The target is the CRISPR-associated endoribonuclease Cas2 from the Terrabacteria group.

Target sequence: MLVLITYDVNTQTAAGRKRLRQVAKQCVNYGQRVQNSVFECVLDAAKFREVQHKLEKIIDVEKDSLRFYLLGNNYKNKVEHIGAKASFDVEDTLII

Starting minibinder sequence: QRSLAEQGGFGRLLDRAFLRIVERLEKMPVRSLSRAERDRLAEAGVEEMRRVLRRNGIPPSPEVERRIAQAFAALRVVLDRLAREQAQ

In silico complex, binder last:
């Protein structure tokens, strides 16, 4: 299963900059960097849950976000998001 | 005015647009395209994502641009893999 890991970590504080380094350090164990904050990984389901769990422990869910693009030959393509969901959900109504 | 945390609705719009773009690319014969031609397709893909945001009244912002840059990189990876899969 192809998994593209993307993340947006708030780096306004030293703690945020540390979380950014920790996220990248974990992602290197699973795949290859293709751009800042974007990694290409080939994972089975067990490894995907493992990386998802490890990264979720590092981020601040109120300030940071993770996106996992699950792209593969045998599965419907999906996006899974962890973190600042309230800041990205359409049901919070846009003022237009 | 909603807070920044409450203004986050564009994420689902972009996710849906991204997945529709990937689905279209999976149906295209991309194996004969050069890297430059694939990059132009990825650029066209993110431009479509920008149009989705504009139609829904979402203004440009640094957060939107970071997300678009990530999506562009993701589409380039998708196109590279599709070309390899089609070429055998």
């Amino acid at each position: 299963m192809l998994v593209l890991i993307t993340y947006d970590v708030n780096t306004q504080t030293a703690a945020g900059r540390k979380r950014l380094r920790q996220v990248a350090k974990q992602c290197v164990n699973y795949g290859q960097r293709v751009q800042n904050s974007v990694f290409e990984c080939v994972l089975d389901a067990a490894k995907f849950r493992e990386v998802q769990h490890k990264l979720e422990k590092i981020i601040d869910v109120e300030k940071d976000s993770l996106r996992f693009y699950l792209l593969g030959n045998n599965y419907k393509n999906k996006v899974e998001h962890i973190g600042a969901k309230a800041s990205f959900d359409v049901e919070d109504t846009l003022i237009i | 005015q909603r807070s920044l945390a409450e203004q986050g609705g564009f994420g689902r719009l972009l996710d849906r647009a991204f997945l529709r773009i990937v689905e279209r690319l999976e149906k295209m014969p991309v194996r004969s395209l050069s890297r430059a031609e694939r990059d132009r397709l990825a650029e066209a893909g993110v431009e479509e994502m920008r149009r989705v945001l504009r139609r829904n009244g979402i203004p440009p912002s640094p957060e939107v641009e970071r997300r678009i840059a990530q999506a562009f990189a993701a589409l380039r990876v998708v196109l590279d893999r599709l070309a390899r899969e089609q070429a055998q």

All structures and binding effects described here are computed predictions, not laboratory measurements.

The first step changes binder glutamine 70 to methionine. From helix 3, Gln70 rests against the target's Thr6 and Val38 and hydrogen-bonds to the backbone of its Tyr7. Given this replacement, the binder is expected to bind worse, so the starting design remains the parent sequence. Met70 keeps only the Thr6 contact, the binder shifts, and its Val77 leaves target Val34. The likely cost is the backbone hydrogen bond, which methionine cannot reproduce.

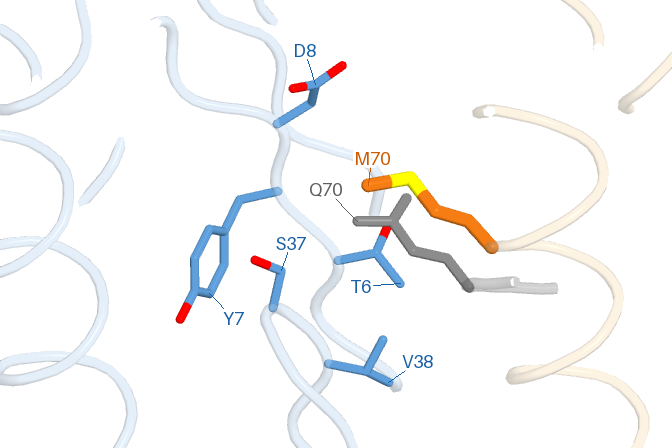
Glutamine 70 to methionine, with the old side chain in gray, the new one in orange, and target residues including Thr6, Tyr7 and Val38 in blue. Throughout, dashed lines are the polar contacts of just the one model drawn; some don't hold up in repeat predictions, and the text doesn't count them.

The second step changes binder valine 22 to phenylalanine in helix 1, where the valine only grazes target Leu71 and Asn77. The model says this weakens the interface, and Val22 stays. The variant has no reliable placement on the target, so its contacts are unknown. There may be too little room here for an aromatic ring.

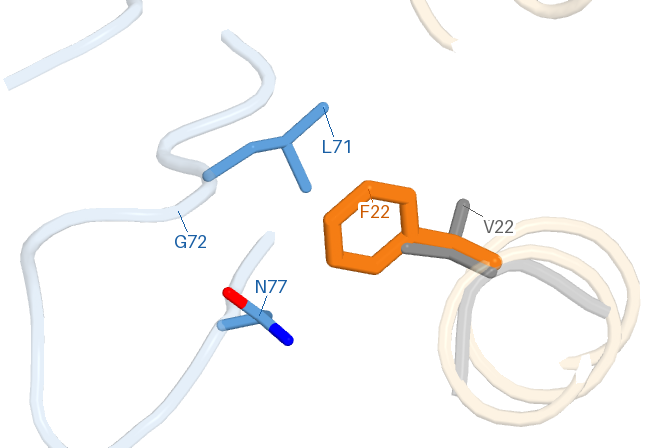
Valine 22 to phenylalanine, beside target Leu71, Gly72 and Asn77.

The third step changes binder arginine 2 to glutamate, at a loop position with no lasting target contact. Predicted binding is about on par with that of the parent sequence, which is kept. Glu2 also finds no stable partner, which probably explains why reversing the charge matters so little.

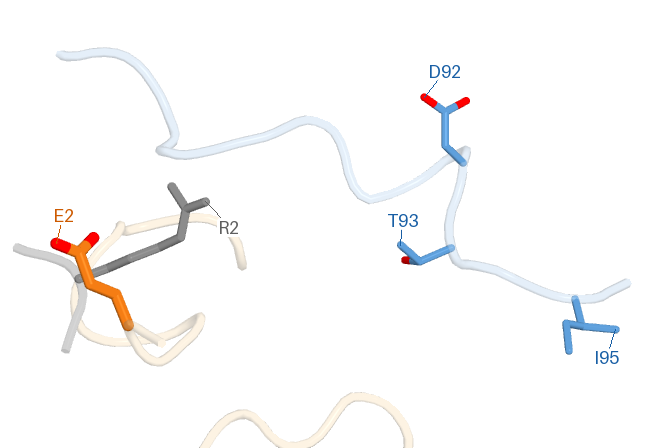
Arginine 2 to glutamate, with target Asp92, Thr93 and Ile95.

The fourth step changes binder glycine 11 to methionine in helix 1, where the glycine just brushes target Arg67. For this variant, modelled binding is essentially unchanged, and the replacement is not adopted. Met11 lies against target Arg67 and the binder moves. Its Glu63 gains packing and a salt bridge with target Lys85, while its own Arg67 trades contact with target Arg67 for a hydrogen bond to target Ser65. The rearrangement apparently brings no net benefit.

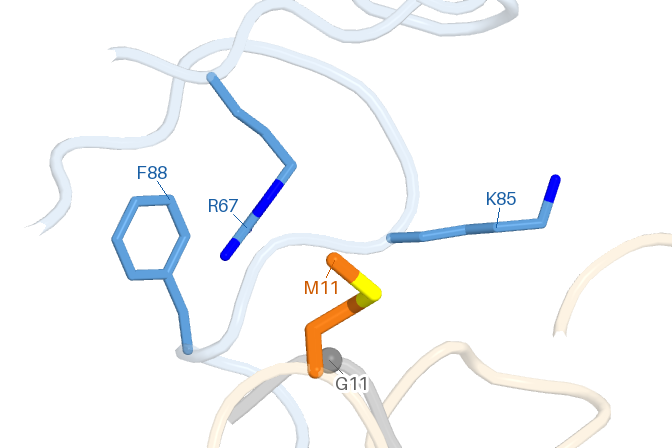
Glycine 11 to methionine, with target Arg67, Lys85 and Phe88.

The fifth step changes binder arginine 81 to asparagine. In helix 3, Arg81 touches target Leu2 and forms a salt bridge with target Glu40. With asparagine here, the binder is predicted to bind worse, so Arg81 stays. Asn81 still touches Leu2, but the shorter, neutral side chain loses the salt bridge. In the shifted complex, binder Glu63 again pairs with target Lys85, which seems insufficient to cover that loss.

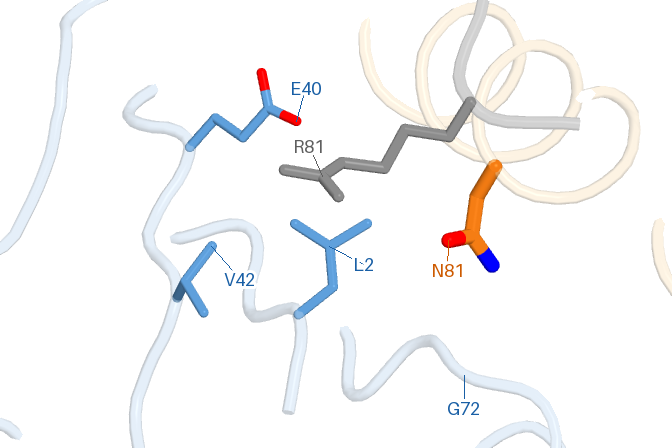
Arginine 81 to asparagine, with target Leu2, Glu40 and Val42.

The sixth step changes binder alanine 73 to leucine in helix 3, where the alanine sits against target Gln35 and Val38. According to the model, the interface weakens, and Ala73 is retained. No dependable bound arrangement emerges. A plausible reading is that the helix lies close enough to the target's strands to admit a methyl group but not a leucine.

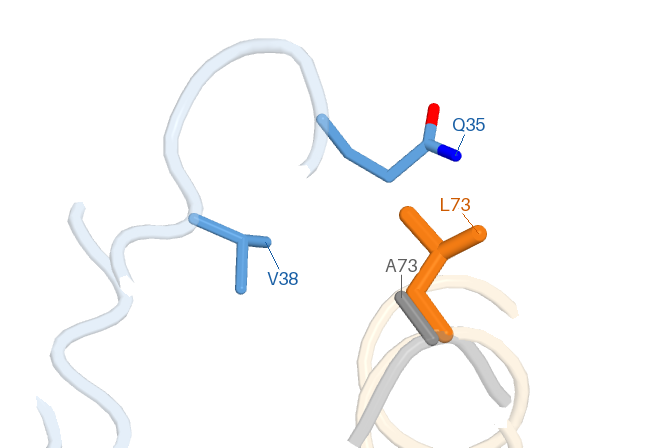
Alanine 73 to leucine, facing target Gln35 and Val38.

The seventh step combines two binder replacements, leucine 4 to proline and glutamine 70 to arginine. Leu4, early in helix 1, has no persistent target contact at this stage, while Gln70 meets target Thr6, Val38 and the Tyr7 backbone. Computed binding is worse than that of the parent sequence, and both are dropped. The variant cannot be placed with confidence. Proline may disturb the helix, or arginine may be too long for the glutamine's site, but their effects cannot be separated.

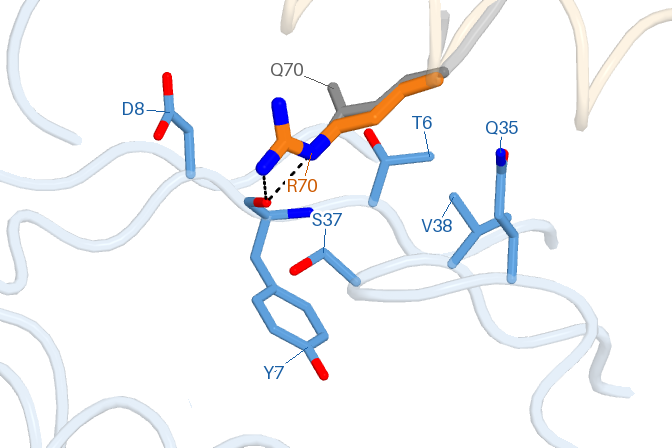
Glutamine 70 to arginine, with target Thr6, Tyr7, Asp8 and Val38.

The eighth step changes binder glycine 11 to serine, again starting from a faint contact with target Arg67. For the serine variant, predicted binding improves, and it becomes the parent sequence. Ser11 hydrogen-bonds to target Arg67, and as the binder resettles, its Arg66 packs against target Asp8. Since methionine touched the same arginine without benefit, a small, well-placed hydrogen-bond acceptor seems more useful here than added bulk.

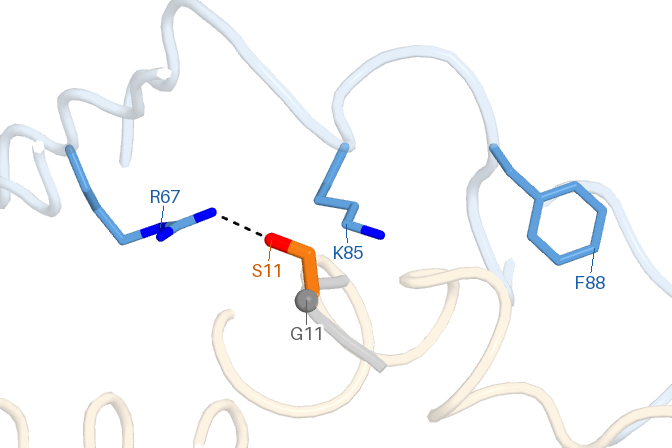
Glycine 11 to serine, with target Arg67, Lys85 and Phe88.

The ninth step changes binder phenylalanine 10 to tyrosine, at a helix 1 position with no consistent target contact. Given the added hydroxyl, the binder is expected to bind better, and Tyr10 joins Ser11 in the parent sequence. Tyr10 has no consistent contact either, and binder Arg66 loses its packing against target Asp8 while keeping the salt bridge. The contacts do not explain this gain.

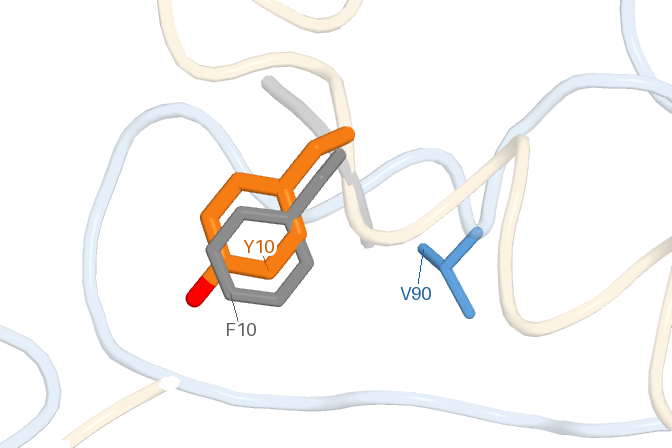
Phenylalanine 10 to tyrosine, with target Val90.

The tenth step changes binder leucine 19 to serine and binder arginine 67 to methionine. Leu19, in helix 1, lies across target Asn77, Lys78 and Val79. Binder Arg67, in helix 3, presses against target Arg67 despite their shared positive charge. The model says the pair greatly weakens the interface, and neither is kept. No trustworthy complex is available to inspect. Losing the leucine's nonpolar packing is a plausible cause, although the methionine may contribute too.

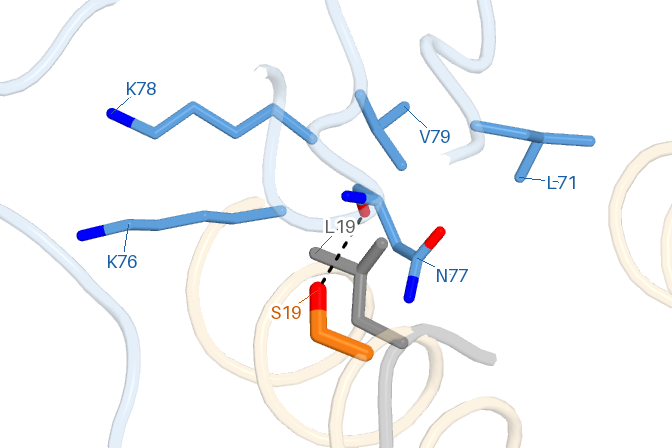
Leucine 19 to serine, with target Leu71, Asn77, Lys78 and Val79.

The eleventh step changes binder glutamine 7 to methionine in helix 1, where the glutamine has no regular partner on the target. Predicted binding roughly matches that of the parent sequence, so Gln7 stays. The binder shifts, but Met7 finds no partner either, suggesting that its nonpolar surface goes unused.

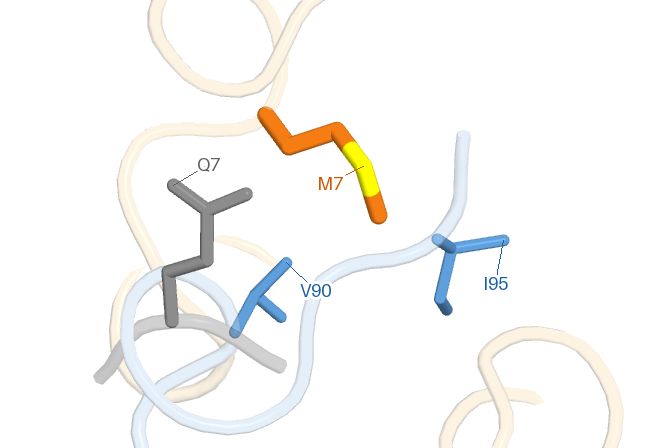
Glutamine 7 to methionine, with the old binder overlaid on the new pose and target Val90 and Ile95 drawn.

The twelfth step changes binder arginine 66 to histidine. From helix 3, Arg66 forms a salt bridge with target Asp8. For this variant, modelled binding deteriorates, and the arginine is retained. His66 touches Asp8 without a salt bridge, the binder moves, and its Arg12 stops packing against target Asp89. Histidine is shorter and mostly uncharged at neutral pH, so it is probably a poorer partner for the carboxylate.

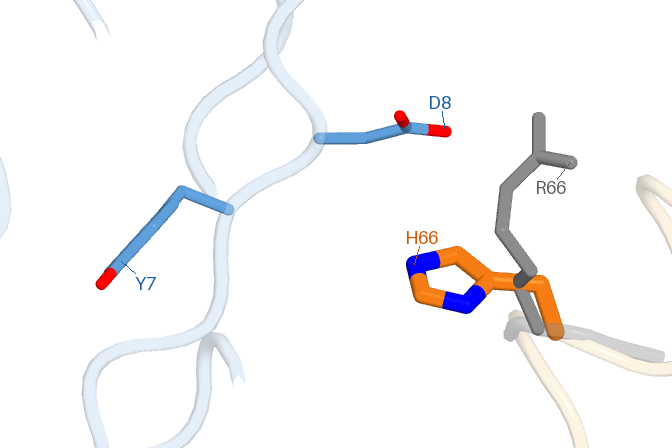
Arginine 66 to histidine, beside target Tyr7 and Asp8.

The thirteenth step changes binder arginine 55 to glutamate and binder alanine 74 to methionine. Arg55, in helix 2, makes no lasting target contact, and Ala74, in helix 3, only just reaches target Leu4. With both replacements, the binder is predicted to bind better, and both enter the parent sequence. Glu55 stays off the interface, while Met74 settles against target Leu4, Thr6 and Tyr69. The binder shifts, and its Asp15 exchanges a salt bridge with target Arg67 for packing and a hydrogen bond with target Tyr69. Packing between binder Arg12 and target Asp89 is lost. The flexible methionine plausibly fills space over the target's strands that alanine left open, but neither replacement is tested alone, so the gain belongs to the pair.

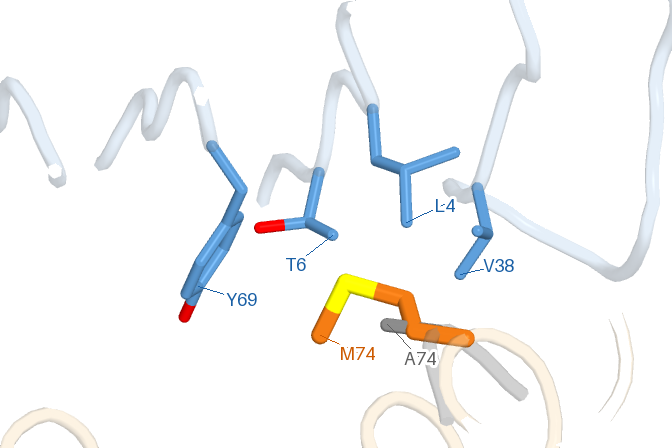
Alanine 74 to methionine, with target Leu4, Thr6, Val38 and Tyr69.

The fourteenth step changes binder serine 11 to asparagine, where the serine hydrogen-bonds to target Arg67. Computed binding falls below that of the parent sequence, and Ser11 stays. Asn11 merely skims target Arg67 and Lys85, although binder Arg67 gains a hydrogen bond to target Tyr69. Polarity alone appears insufficient, as the larger amide probably cannot take up the position of the serine hydroxyl.

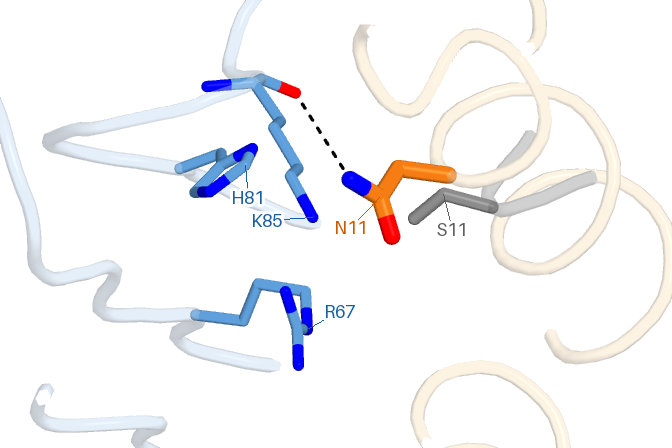
Serine 11 to asparagine, with target Arg67, His81 and Lys85.

The fifteenth step changes binder leucine 25 to phenylalanine, at a helix 1 position without stable target contact. For this variant, predicted binding persists about unchanged, and the parent sequence is kept. Phe25 does not engage the target either, so the exchange of nonpolar side chains probably lies too far from the interface to matter.

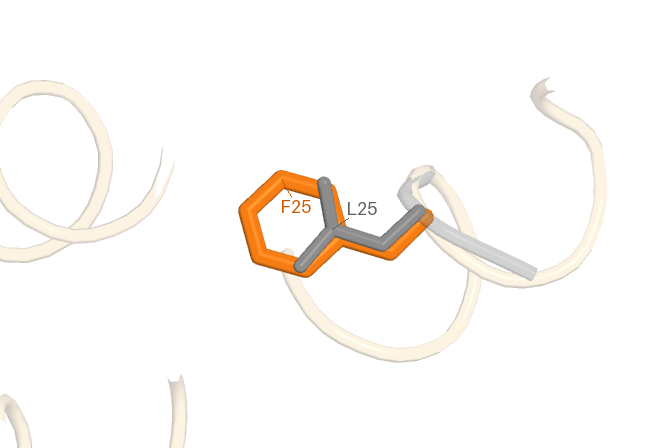
Leucine 25 to phenylalanine, with no target residue near enough to draw.

The sixteenth step changes binder leucine 4 to aspartate. In the current parent sequence, this leucine rests on target Phe88. Given aspartate, the binder is expected to bind much as before, and Leu4 is retained. Asp4 instead lies against target Lys85 and forms a salt bridge with it, apparently trading a nonpolar contact for a charged one of similar value.

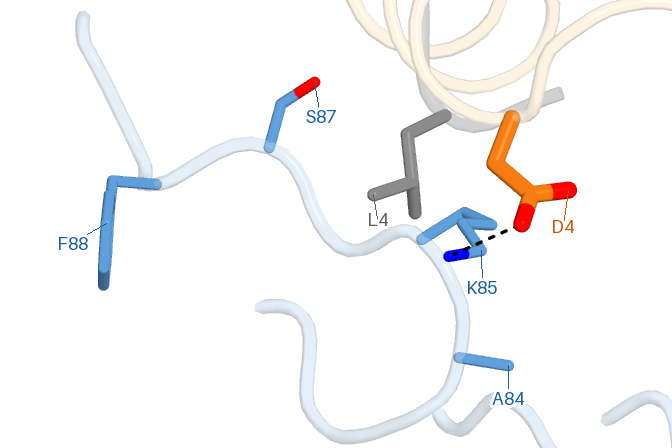
Leucine 4 to aspartate, with target Lys85, Ser87 and Phe88.

The seventeenth step changes binder leucine 53 to alanine in helix 2, where the leucine has no sustained target contact. The model says the interface is left about as strong as before, and the replacement is not carried forward. Ala53 also stays clear of the target, consistent with helices 1 and 3 supplying the binding surface.

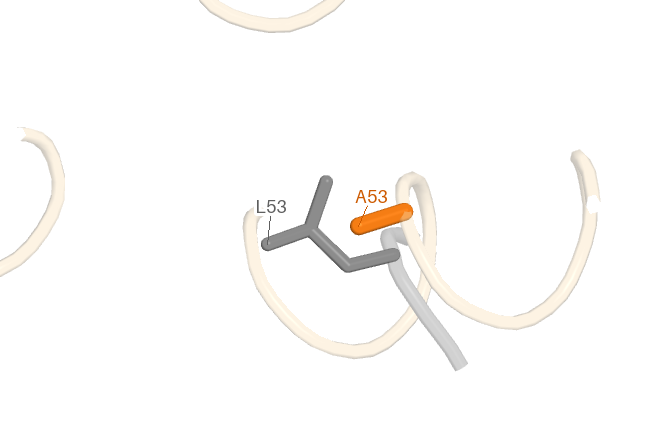
Leucine 53 to alanine, with no target residue close enough to show.

The best design overall carries phenylalanine 10 to tyrosine, glycine 11 to serine, arginine 55 to glutamate and alanine 74 to methionine. It is predicted to bind far better than the starting design, and its interface is modelled with confidence.

Final sequence: QRSLAEQGGYSRLLDRAFLRIVERLEKMPVRSLSRAERDRLAEAGVEEMRRVLRENGIPPSPEVERRIAQAFAMLRVVLDRLAREQAQ

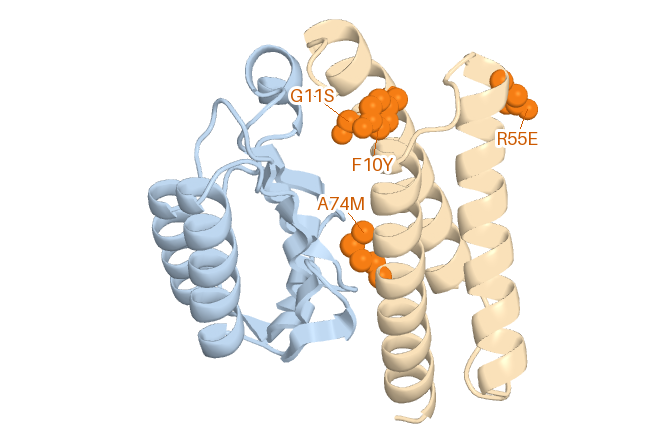
The whole final complex, with the target in pale blue, the binder in pale orange, and side chains that differ from the start as orange spheres.

The predictions favor a binder that lays two helices across the target's strands, with closely fitted packing flanked by polar anchors. On binder helix 3, they favor Arg66 and Arg81, whose long, positive side chains reach target Asp8 and Glu40, and Gln70, whose amide bonds to the backbone of target Tyr7. Binder position 73 does better small, against target Gln35. Next to it, Met74 covers target Leu4, Thr6 and Tyr69, though its benefit is seen only together with binder Glu55.

On binder helix 1, the predictions favor a small hydroxyl at position 11 for target Arg67 and, for unexplained reasons, tyrosine at position 10. Binder Leu19 appears worth keeping against target Asn77, Lys78 and Val79, on the evidence of a double replacement. Other modelled contacts are untested: binder Asp15 and Phe18 with target Tyr69, binder Glu26 with target Asn77, binder Val77 with target Val34 and Glu40, and binder Glu85 with target Asn73.

The predictions disfavor added bulk at binder positions 22 and 73, shorter neutral residues at 66 and 81, and replacements that give up the hydrogen bonds at 11 and 70. The single replacements tried at binder positions 2, 4, 7, 25 and 53 are tolerated but offer no predicted gain.